Researcher: The target is a putative pre-16S rRNA nuclease from an unclassified Candidatus Omnitrophota bacterium, possibly a single domain: MSRVLGIDLGEKRVGIAISDPLGIFAQGLDVLNIRGRSDLLNKLLKYFNSYEIAEVVIGNPLDKMGRDCRRSIEIKKIAELIFSHYNVKVKLWDERFSTKEAEKSLQEFGKKKFQKHVDKVSAQIILQSYLERVRDERLL

The starting design is a 63-residue minibinder: EDLTEEEFARIYERFIRGEPDLEELADYFLRLLAQTPDPYNRYFMAYAFMRRVRRILRRRAAQ

Backbone model:
């Protein structure tokens, strides 16, 4: 069964999540430490070797008005590199509204420790939002 | 314990038709959860599952 790979692109740390075989739930996989675009592309190889990845979803940190910022422009460039290198469809997914309720719930669950673990769940949150919005709408 | 191809196909078919068997979906979810050792990932998965169940129940009540 094909999978969707979820990515939360930080400058030094990159969160990784994978869809389950049925495309219903996002599972957190890794947090990578990277030293630039080439390092990121090289470190993604293991996921493409381990799973049949049909799509990559990358979080897009737009402002409240939906406009690109400096970071979102950089993310678009990285998305193009991933598409070119792996020949895989890459989607940018708006982070603004789909994760806020989940983040609040996780903060209450973890309290002080949530900040240390946010990188582990951020890719999972992004991917879960994508799976619920796009796949559910297609099936309905 | 891994699901058979038949079990995957049945769960998937019912899910894409919008008519999941909630017991089967819960069993499937618990197998995924067993593969997820990180407590924050597990908490979020449980949260996402409960939101999905609520959506399914609301959809059924509206029909």
């Amino acid at each position: 069964m094909s999978r969707v790979l979820g990515i939360d692109l930080g400058e030094k740390r990159v969160g990784i999540a994978i869809s389950d075989p049925l495309g219903i739930f996002a599972q957190g996989l890794d947090v990578l430490n990277i030293r630039g675009r080439s390092d990121l592309l090289n470190k993604l190889l293991k996921y493409f070797n381990s799973y049949e990845i049909a799509e990559v979803v990358i979080g897009n940190p737009l402002d409240k008005m939906g406009r690109d910022c400096r970071r979102s422009i950089e993310i678009k460039k990285i998305a193009e590199l991933i598409f070119s290198h792996y020949n895989v469809k890459v989607k940018l997914w708006d982070e603004r509204f789909s994760t806020k309720e989940a983040e609040k719930s996780l903060q209450e669950f973890g309290k002080k420790k949530f900040q240390k673990h946010v990188d582990k769940v951020s890719a999972q949150i992004i991917l879960q939002s994508y799976l619920e919005r796009v796949r559910d709408e297609r099936l309905l | 314990e891994d699901l058979t191809e038949e079990e995957f196909a049945r769960i998937y078919e019912r899910f894409i038709r919008g008519e999941p068997d909630l017991e089967e979906l819960a069993d499937y979810f618990l197998r995924l959860l067993a593969q997820t050792p990180d407590p924050y990932n597990r908490y979020f998965m449980a949260y996402a599952f409960m939101r999905r169940v609520r959506r399914i129940l609301r959809r059924r009540a509206a029909q």

Where does it sit?

Modeller: Its first two helices cover the target's Asp20 to Phe25, a largely hydrophobic stretch. Its third lies along target helices carrying Phe109, Gln124, Gln128 and Glu132. All structures and outcomes here are computed predictions, with no binding measurements behind them.

Researcher: If F15W were made, would predicted binding suffer?

Modeller: No, it would improve. Like phenylalanine, the tryptophan in the first helix rests against the target's Ile24 and Leu139, and its larger ring probably covers them better. Elsewhere, binder Asp38 gains a hydrogen bond to target His117. This mutant becomes the parent sequence.

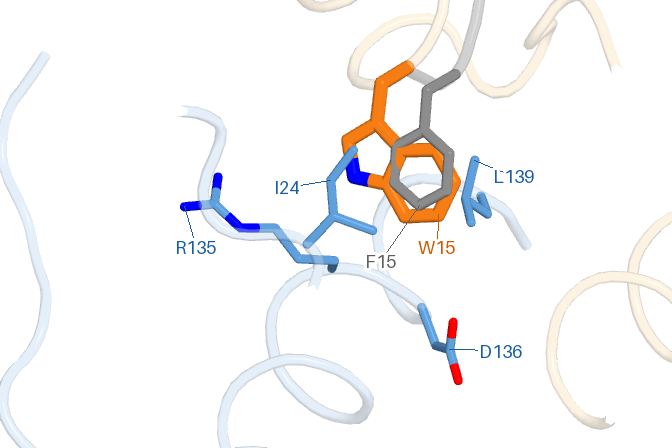
F15W near target Ile24, Arg135 and Leu139, with the old side chain gray, the new one orange and target residues blue. Here and below, any dashes link polar atoms that lie close in one sampled model; the text goes by what most predictions agree on, which may be fewer bonds.

Researcher: Do Y28A, P39E and R51A together make a weaker binder?

Modeller: Yes, a much weaker one is predicted, so the parent stays. In the second helix, Ala28 loses tyrosine's hydrogen bond to target Asp20 and its packing against Leu22. In the third, Ala51 gives up a salt bridge to target Glu132. Glu39 pairs with target Lys113, but the whole binder shifts, perhaps for lack of those anchors.

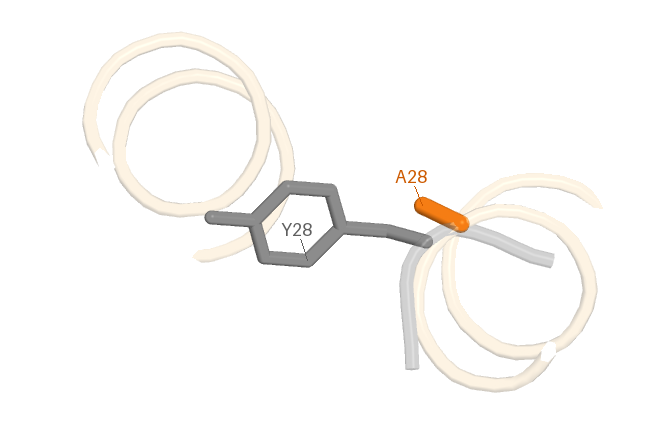
Y28A, with the old binder laid onto the new pose and no target residue near enough to draw.

Researcher: Briefly: N41V, F49Q, R59H and binding?

Modeller: Predicted to impair it. Early in the third helix, Val41 cannot make asparagine's side-chain hydrogen bond to the target's Gly28 backbone. Gln49 puts a polar group against target Phe25, while His59 settles against target Leu140. Either of the first two could plausibly be costly.

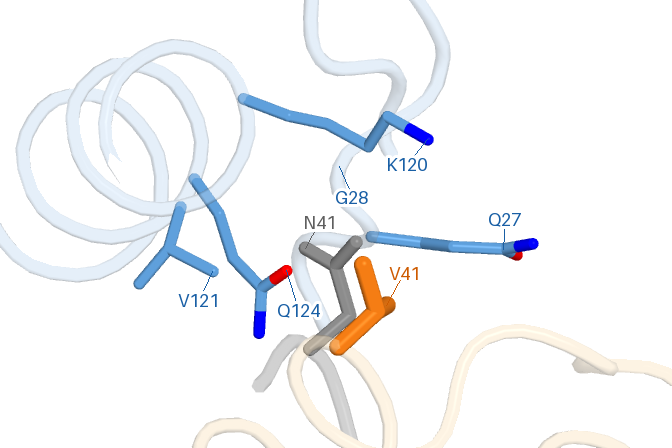
N41V near target Gln27, Gly28 and Gln124.

Researcher: Estimate whether I16T, Y28L and Y43L improve, impair or maintain binding.

Modeller: They likely impair it greatly. Leu28 still touches target Asp20 but has no hydroxyl to bond with it. Leu43 keeps target Phe109 and loses Ser105, while position 16 remains peripheral. The two missing tyrosines are the likelier causes.

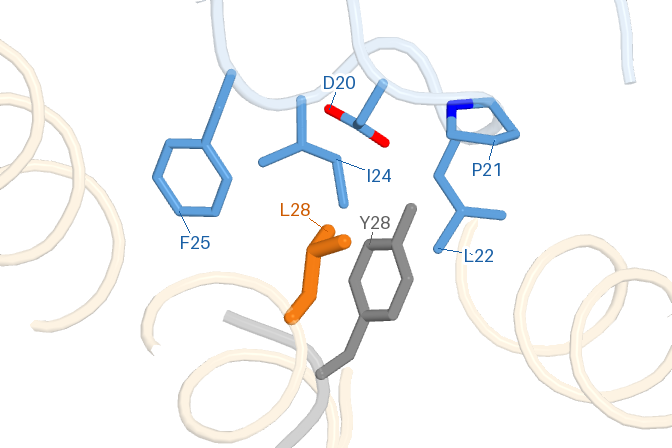
Y28L near target Asp20, Leu22 and Phe25.

Researcher: Would binding suffer with F29Y alone?

Modeller: Yes, severely, in the prediction. Either ring on the second helix meets target Phe25, so that contact doesn't explain it. The added hydroxyl may fit poorly in this hydrophobic spot and disturb the binder's seating, since its hydrogen bonds to target His117 and Gln124 disappear.

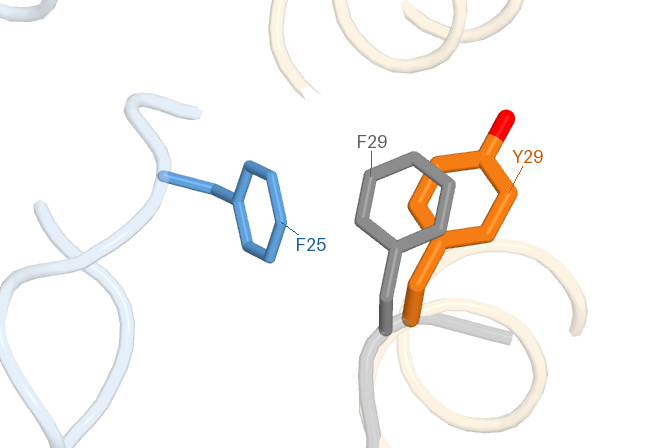
F29Y beside target Phe25.

Researcher: Can you tell me whether Y43K weakens the binder?

Modeller: Yes, it is predicted to be weaker. Lysine on the third helix still reaches target Phe109 but loses Ser105, and binder Tyr40 loses target Phe114. A flexible, charged chain is probably a poorer partner for this aromatic patch than a ring.

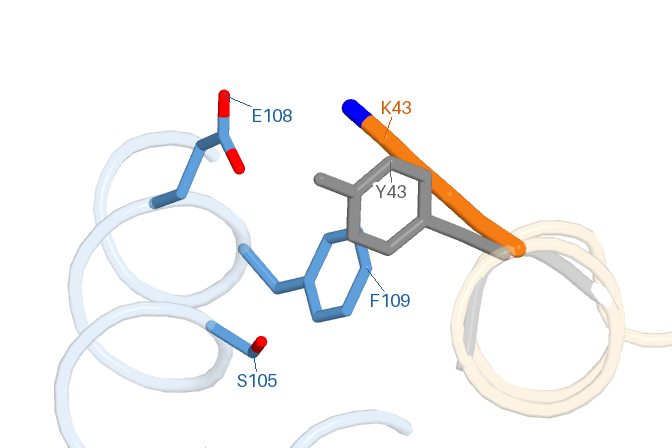
Y43K near target Ser105, Glu108 and Phe109.

Researcher: T36I, D38E, F44L and binding?

Modeller: Modelled binding is impaired. In the loop before the third helix, Ile36 packs against target Gln27, and Glu38 trades a hydrogen bond with target His117 for a salt bridge with Lys120. Leu44 keeps target Gln124 and Ile125 but exchanges Gln128 for Leu106. It may fill that space less well than phenylalanine, though its effect isn't isolated.

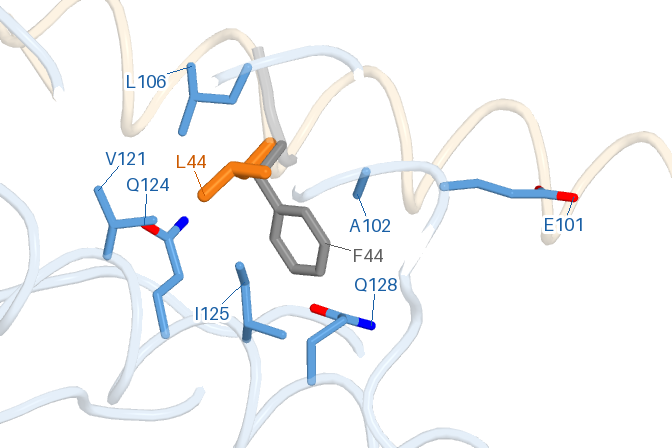
F44L among target Leu106, Gln124, Ile125 and Gln128.

Researcher: What is your estimate for Q35Y, N41D and M45H?

Modeller: Binding is likely much impaired. No reliable pose emerges, so there are no new contacts to read. In the parent, Gln35 and Met45 only graze the target, while Asn41 bonds to its Gly28 backbone. Aspartate cannot donate such a hydrogen bond, which might contribute.

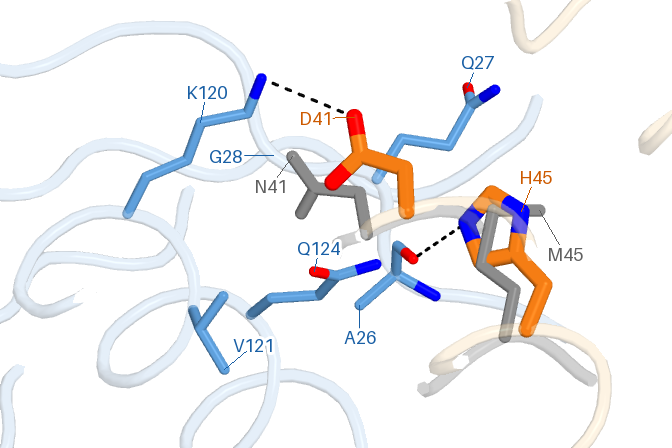
N41D and M45H near target Gln27, Gly28 and Gln124.

Researcher: If Y28V, Y43I and M45H were made, would binding suffer?

Modeller: Yes, predicted binding would fall sharply, again without a trustworthy pose. The tyrosines facing target Asp20 and Phe109 give way to beta-branched residues, which are shorter and lack their hydroxyls. Both unplaced mutants share M45H, but that doesn't establish it as the cause.

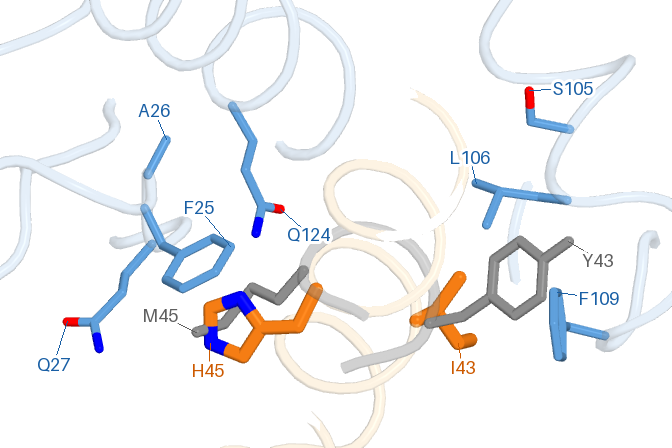
Y43I and M45H near target Gln27, Phe109 and Gln124.

Researcher: Is the mutant with M45V, R51I and R55E a weaker binder?

Modeller: Yes, far weaker in the model. Val45 touches target Gln27, but the arginines' salt bridges to target Glu132 and Asp136 are gone. Glu55 also brings negative charge close to Glu132, so repulsion probably adds to the loss.

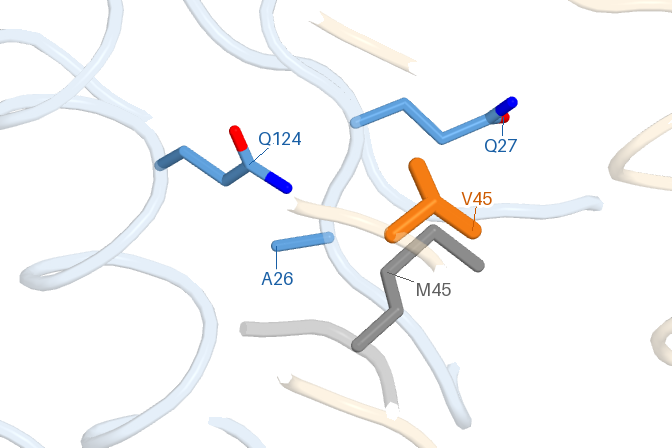
M45V near target Ala26, Gln27 and Gln124.

Researcher: Briefly: F8H, Y40F, M45S and binding?

Modeller: Essentially no predicted effect, and the parent is kept. His8 still meets target Leu22, and Phe40 retains target Phe109 and His117. Ser45 gains a hydrogen bond to target Gln124 while binder Asn41 loses its bond to Gly28, so gains and losses may cancel.

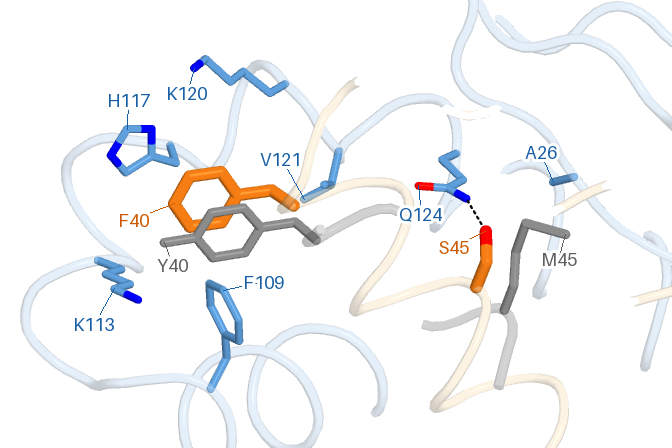
Y40F and M45S near target Phe109, His117 and Gln124.

Researcher: Estimate the effect of F29Y, R51L and R52N.

Modeller: They likely impair binding greatly. Tyr29 remains against target Phe25. The salt bridges to target Glu132 and Asp136 vanish, though Asn52 hydrogen-bonds to target Arg135. F29Y causes a large drop alone, so this says little about the arginines.

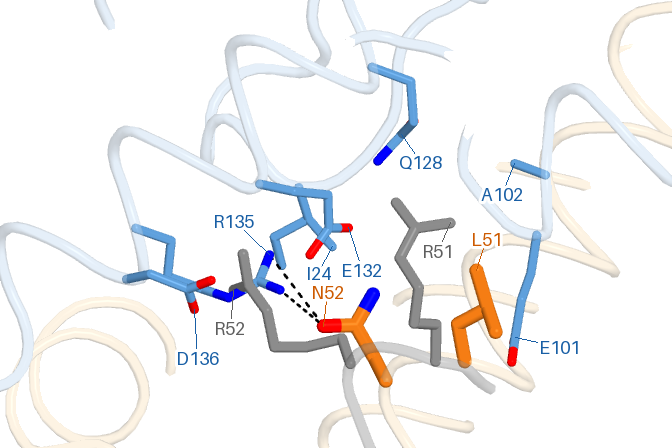
R52N and R51L near target Glu132, Arg135 and Asp136.

Researcher: Would I11F, F29L and P39Q make binding suffer?

Modeller: Yes, it is expected to. Phe11 in the first helix adds target Ile24 to its Leu22 contact, Leu29 keeps target Phe25, and Gln39 finds no lasting partner. The binder's hydrogen bonds to target His117 and Gln124 go, as with F29Y, hinting that position 29 affects its seating.

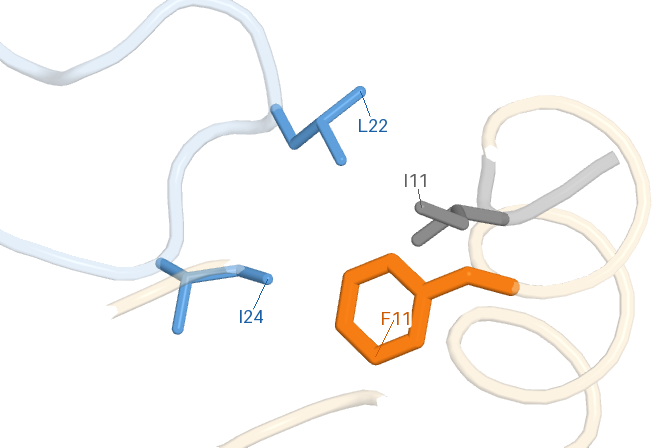
I11F beside target Leu22 and Ile24.

Researcher: I wonder whether N41S, Y47L and A48V give a weaker binder.

Modeller: Not weaker; stronger, by prediction. Ser41 preserves the bond to the target's Gly28 backbone and adds a side-chain bond to Gln124. Further along the helix, Leu47 packs against target Glu101 and Lys104, where tyrosine made little contact. Val48 reaches target Phe25 and Glu101 as well as alanine's partner, Gln128. A closer fit seems likely, and all three substitutions enter the parent sequence.

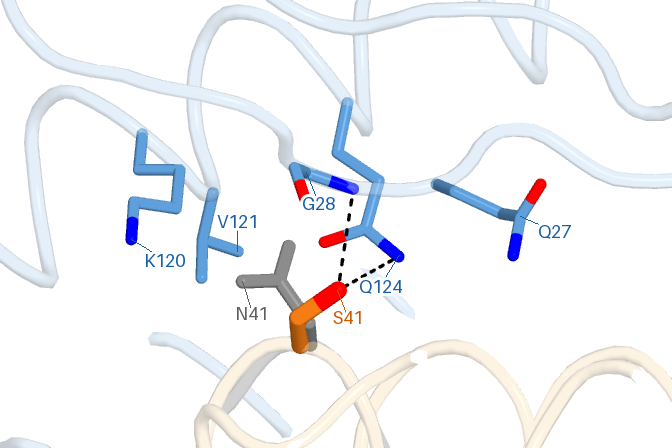
N41S near target Gly28, Lys120 and Gln124.

Researcher: F8W, F29M, F49Y and binding?

Modeller: Impaired, in the prediction. Trp8 keeps target Pro21 and Leu22, while Met29 and Tyr49 both keep target Phe25. These unchanged partners leave the decline unexplained, though shape may matter around Phe25.

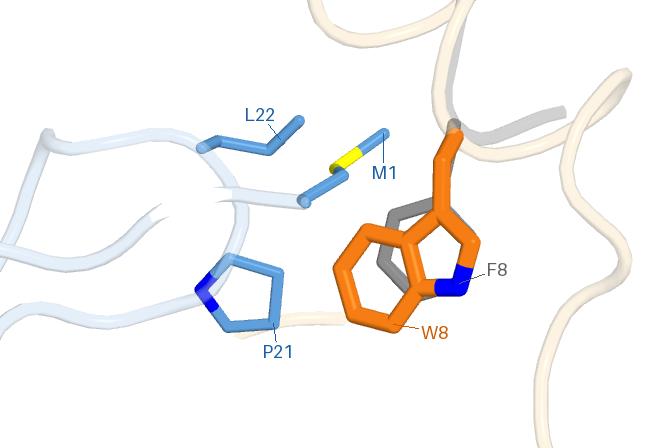
F8W near target Met1, Pro21 and Leu22.

Researcher: Estimate whether E1Q, D2E and D21E improve, impair or maintain binding.

Modeller: They likely impair it. None of these loop positions holds a steady target contact before or after. Binder Val48 loses target Glu101, but the contacts offer no clear explanation.

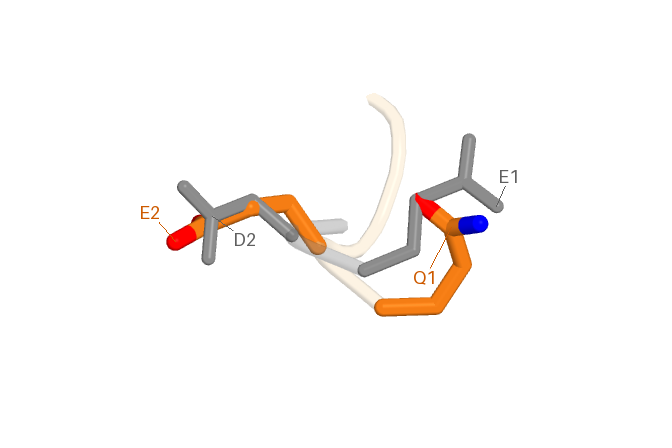
E1Q and D2E, with no target residue near enough to draw.

Researcher: If E7D, D38S and R52Y were made, would binding suffer?

Modeller: No, predicted binding would improve. Asp7 stays off the interface, and Ser38 gives up the bond to target His117. Tyr52 replaces arginine's salt bridges to target Glu132 and Asp136 with hydrogen bonds to Gln128 and Glu132, and packs against Phe25. Binder Trp15 also gains a backbone bond to target Arg135. Tyrosine plausibly suits this boundary between hydrophobic and polar surfaces, though no substitution is isolated. All three carry forward.

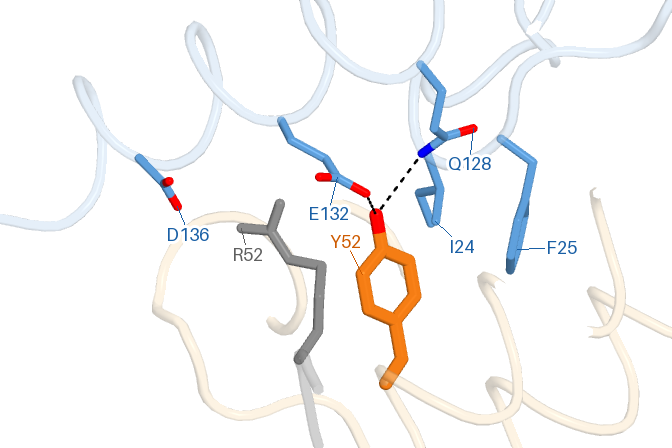
R52Y near target Phe25, Gln128 and Glu132.

Researcher: Do P20I, L47F and R54L make a weaker binder?

Modeller: Yes, a far weaker one is predicted, and the parent stands. Leu54 loses arginine's salt bridge to target Glu108. Phe47 adds target Leu106 to the Phe109 contact that leucine now makes, while Ile20 has no steady partner. The lost charge pair may matter, as may removing a loop proline.

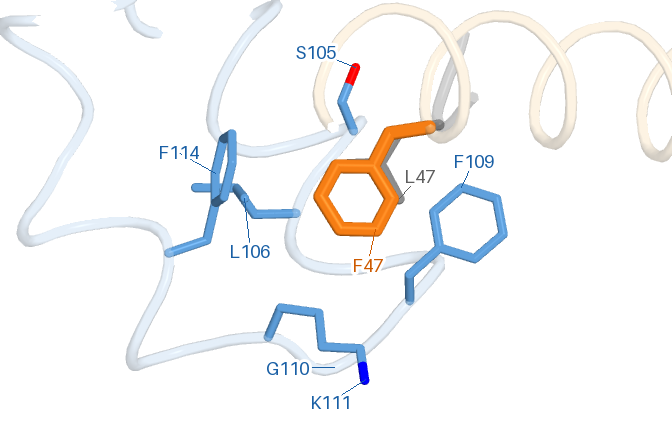
L47F near target Leu106, Phe109 and Phe114.

Researcher: Which design is best overall?

Modeller: The one carrying E7D, F15W, D38S, N41S, Y47L, A48V and R52Y. It is predicted to bind far better than the start, with a confidently modelled interface: EDLTEEDFARIYERWIRGEPDLEELADYFLRLLAQTPSPYSRYFMALVFMRYVRRILRRRAAQ

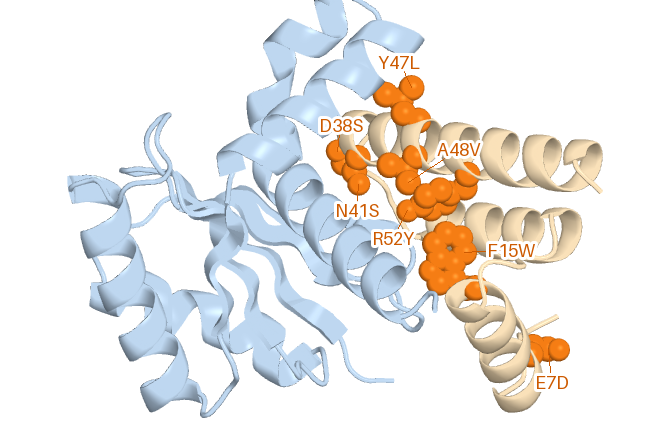
The final complex, with the target pale blue, the binder pale orange and side chains that differ from the start as orange spheres.

Researcher: What does this target want from a binder?

Modeller: The predictions favor hydrophobic cover for the target's Leu22, Ile24 and Phe25, here from binder Trp15, Phe29, Val48 and Phe49, with Tyr28 bonding to target Asp20. Along the third helix, they favor a small hydrogen-bond donor at 41 for target Gly28 and Gln124, and aromatic rings at 43 and 44 for target Phe109 and Ile125. Tyr52 serves target Gln128 and Glu132, while Arg51 and Arg54 pair with target Glu132 and Glu108.

The clearest things to avoid are tyrosine at 29 and lysine at 43, each unfavorable alone. Combined substitutions also argue, less directly, against replacing Tyr28, stripping those arginines, or placing an acidic side chain beside the target's Glu132.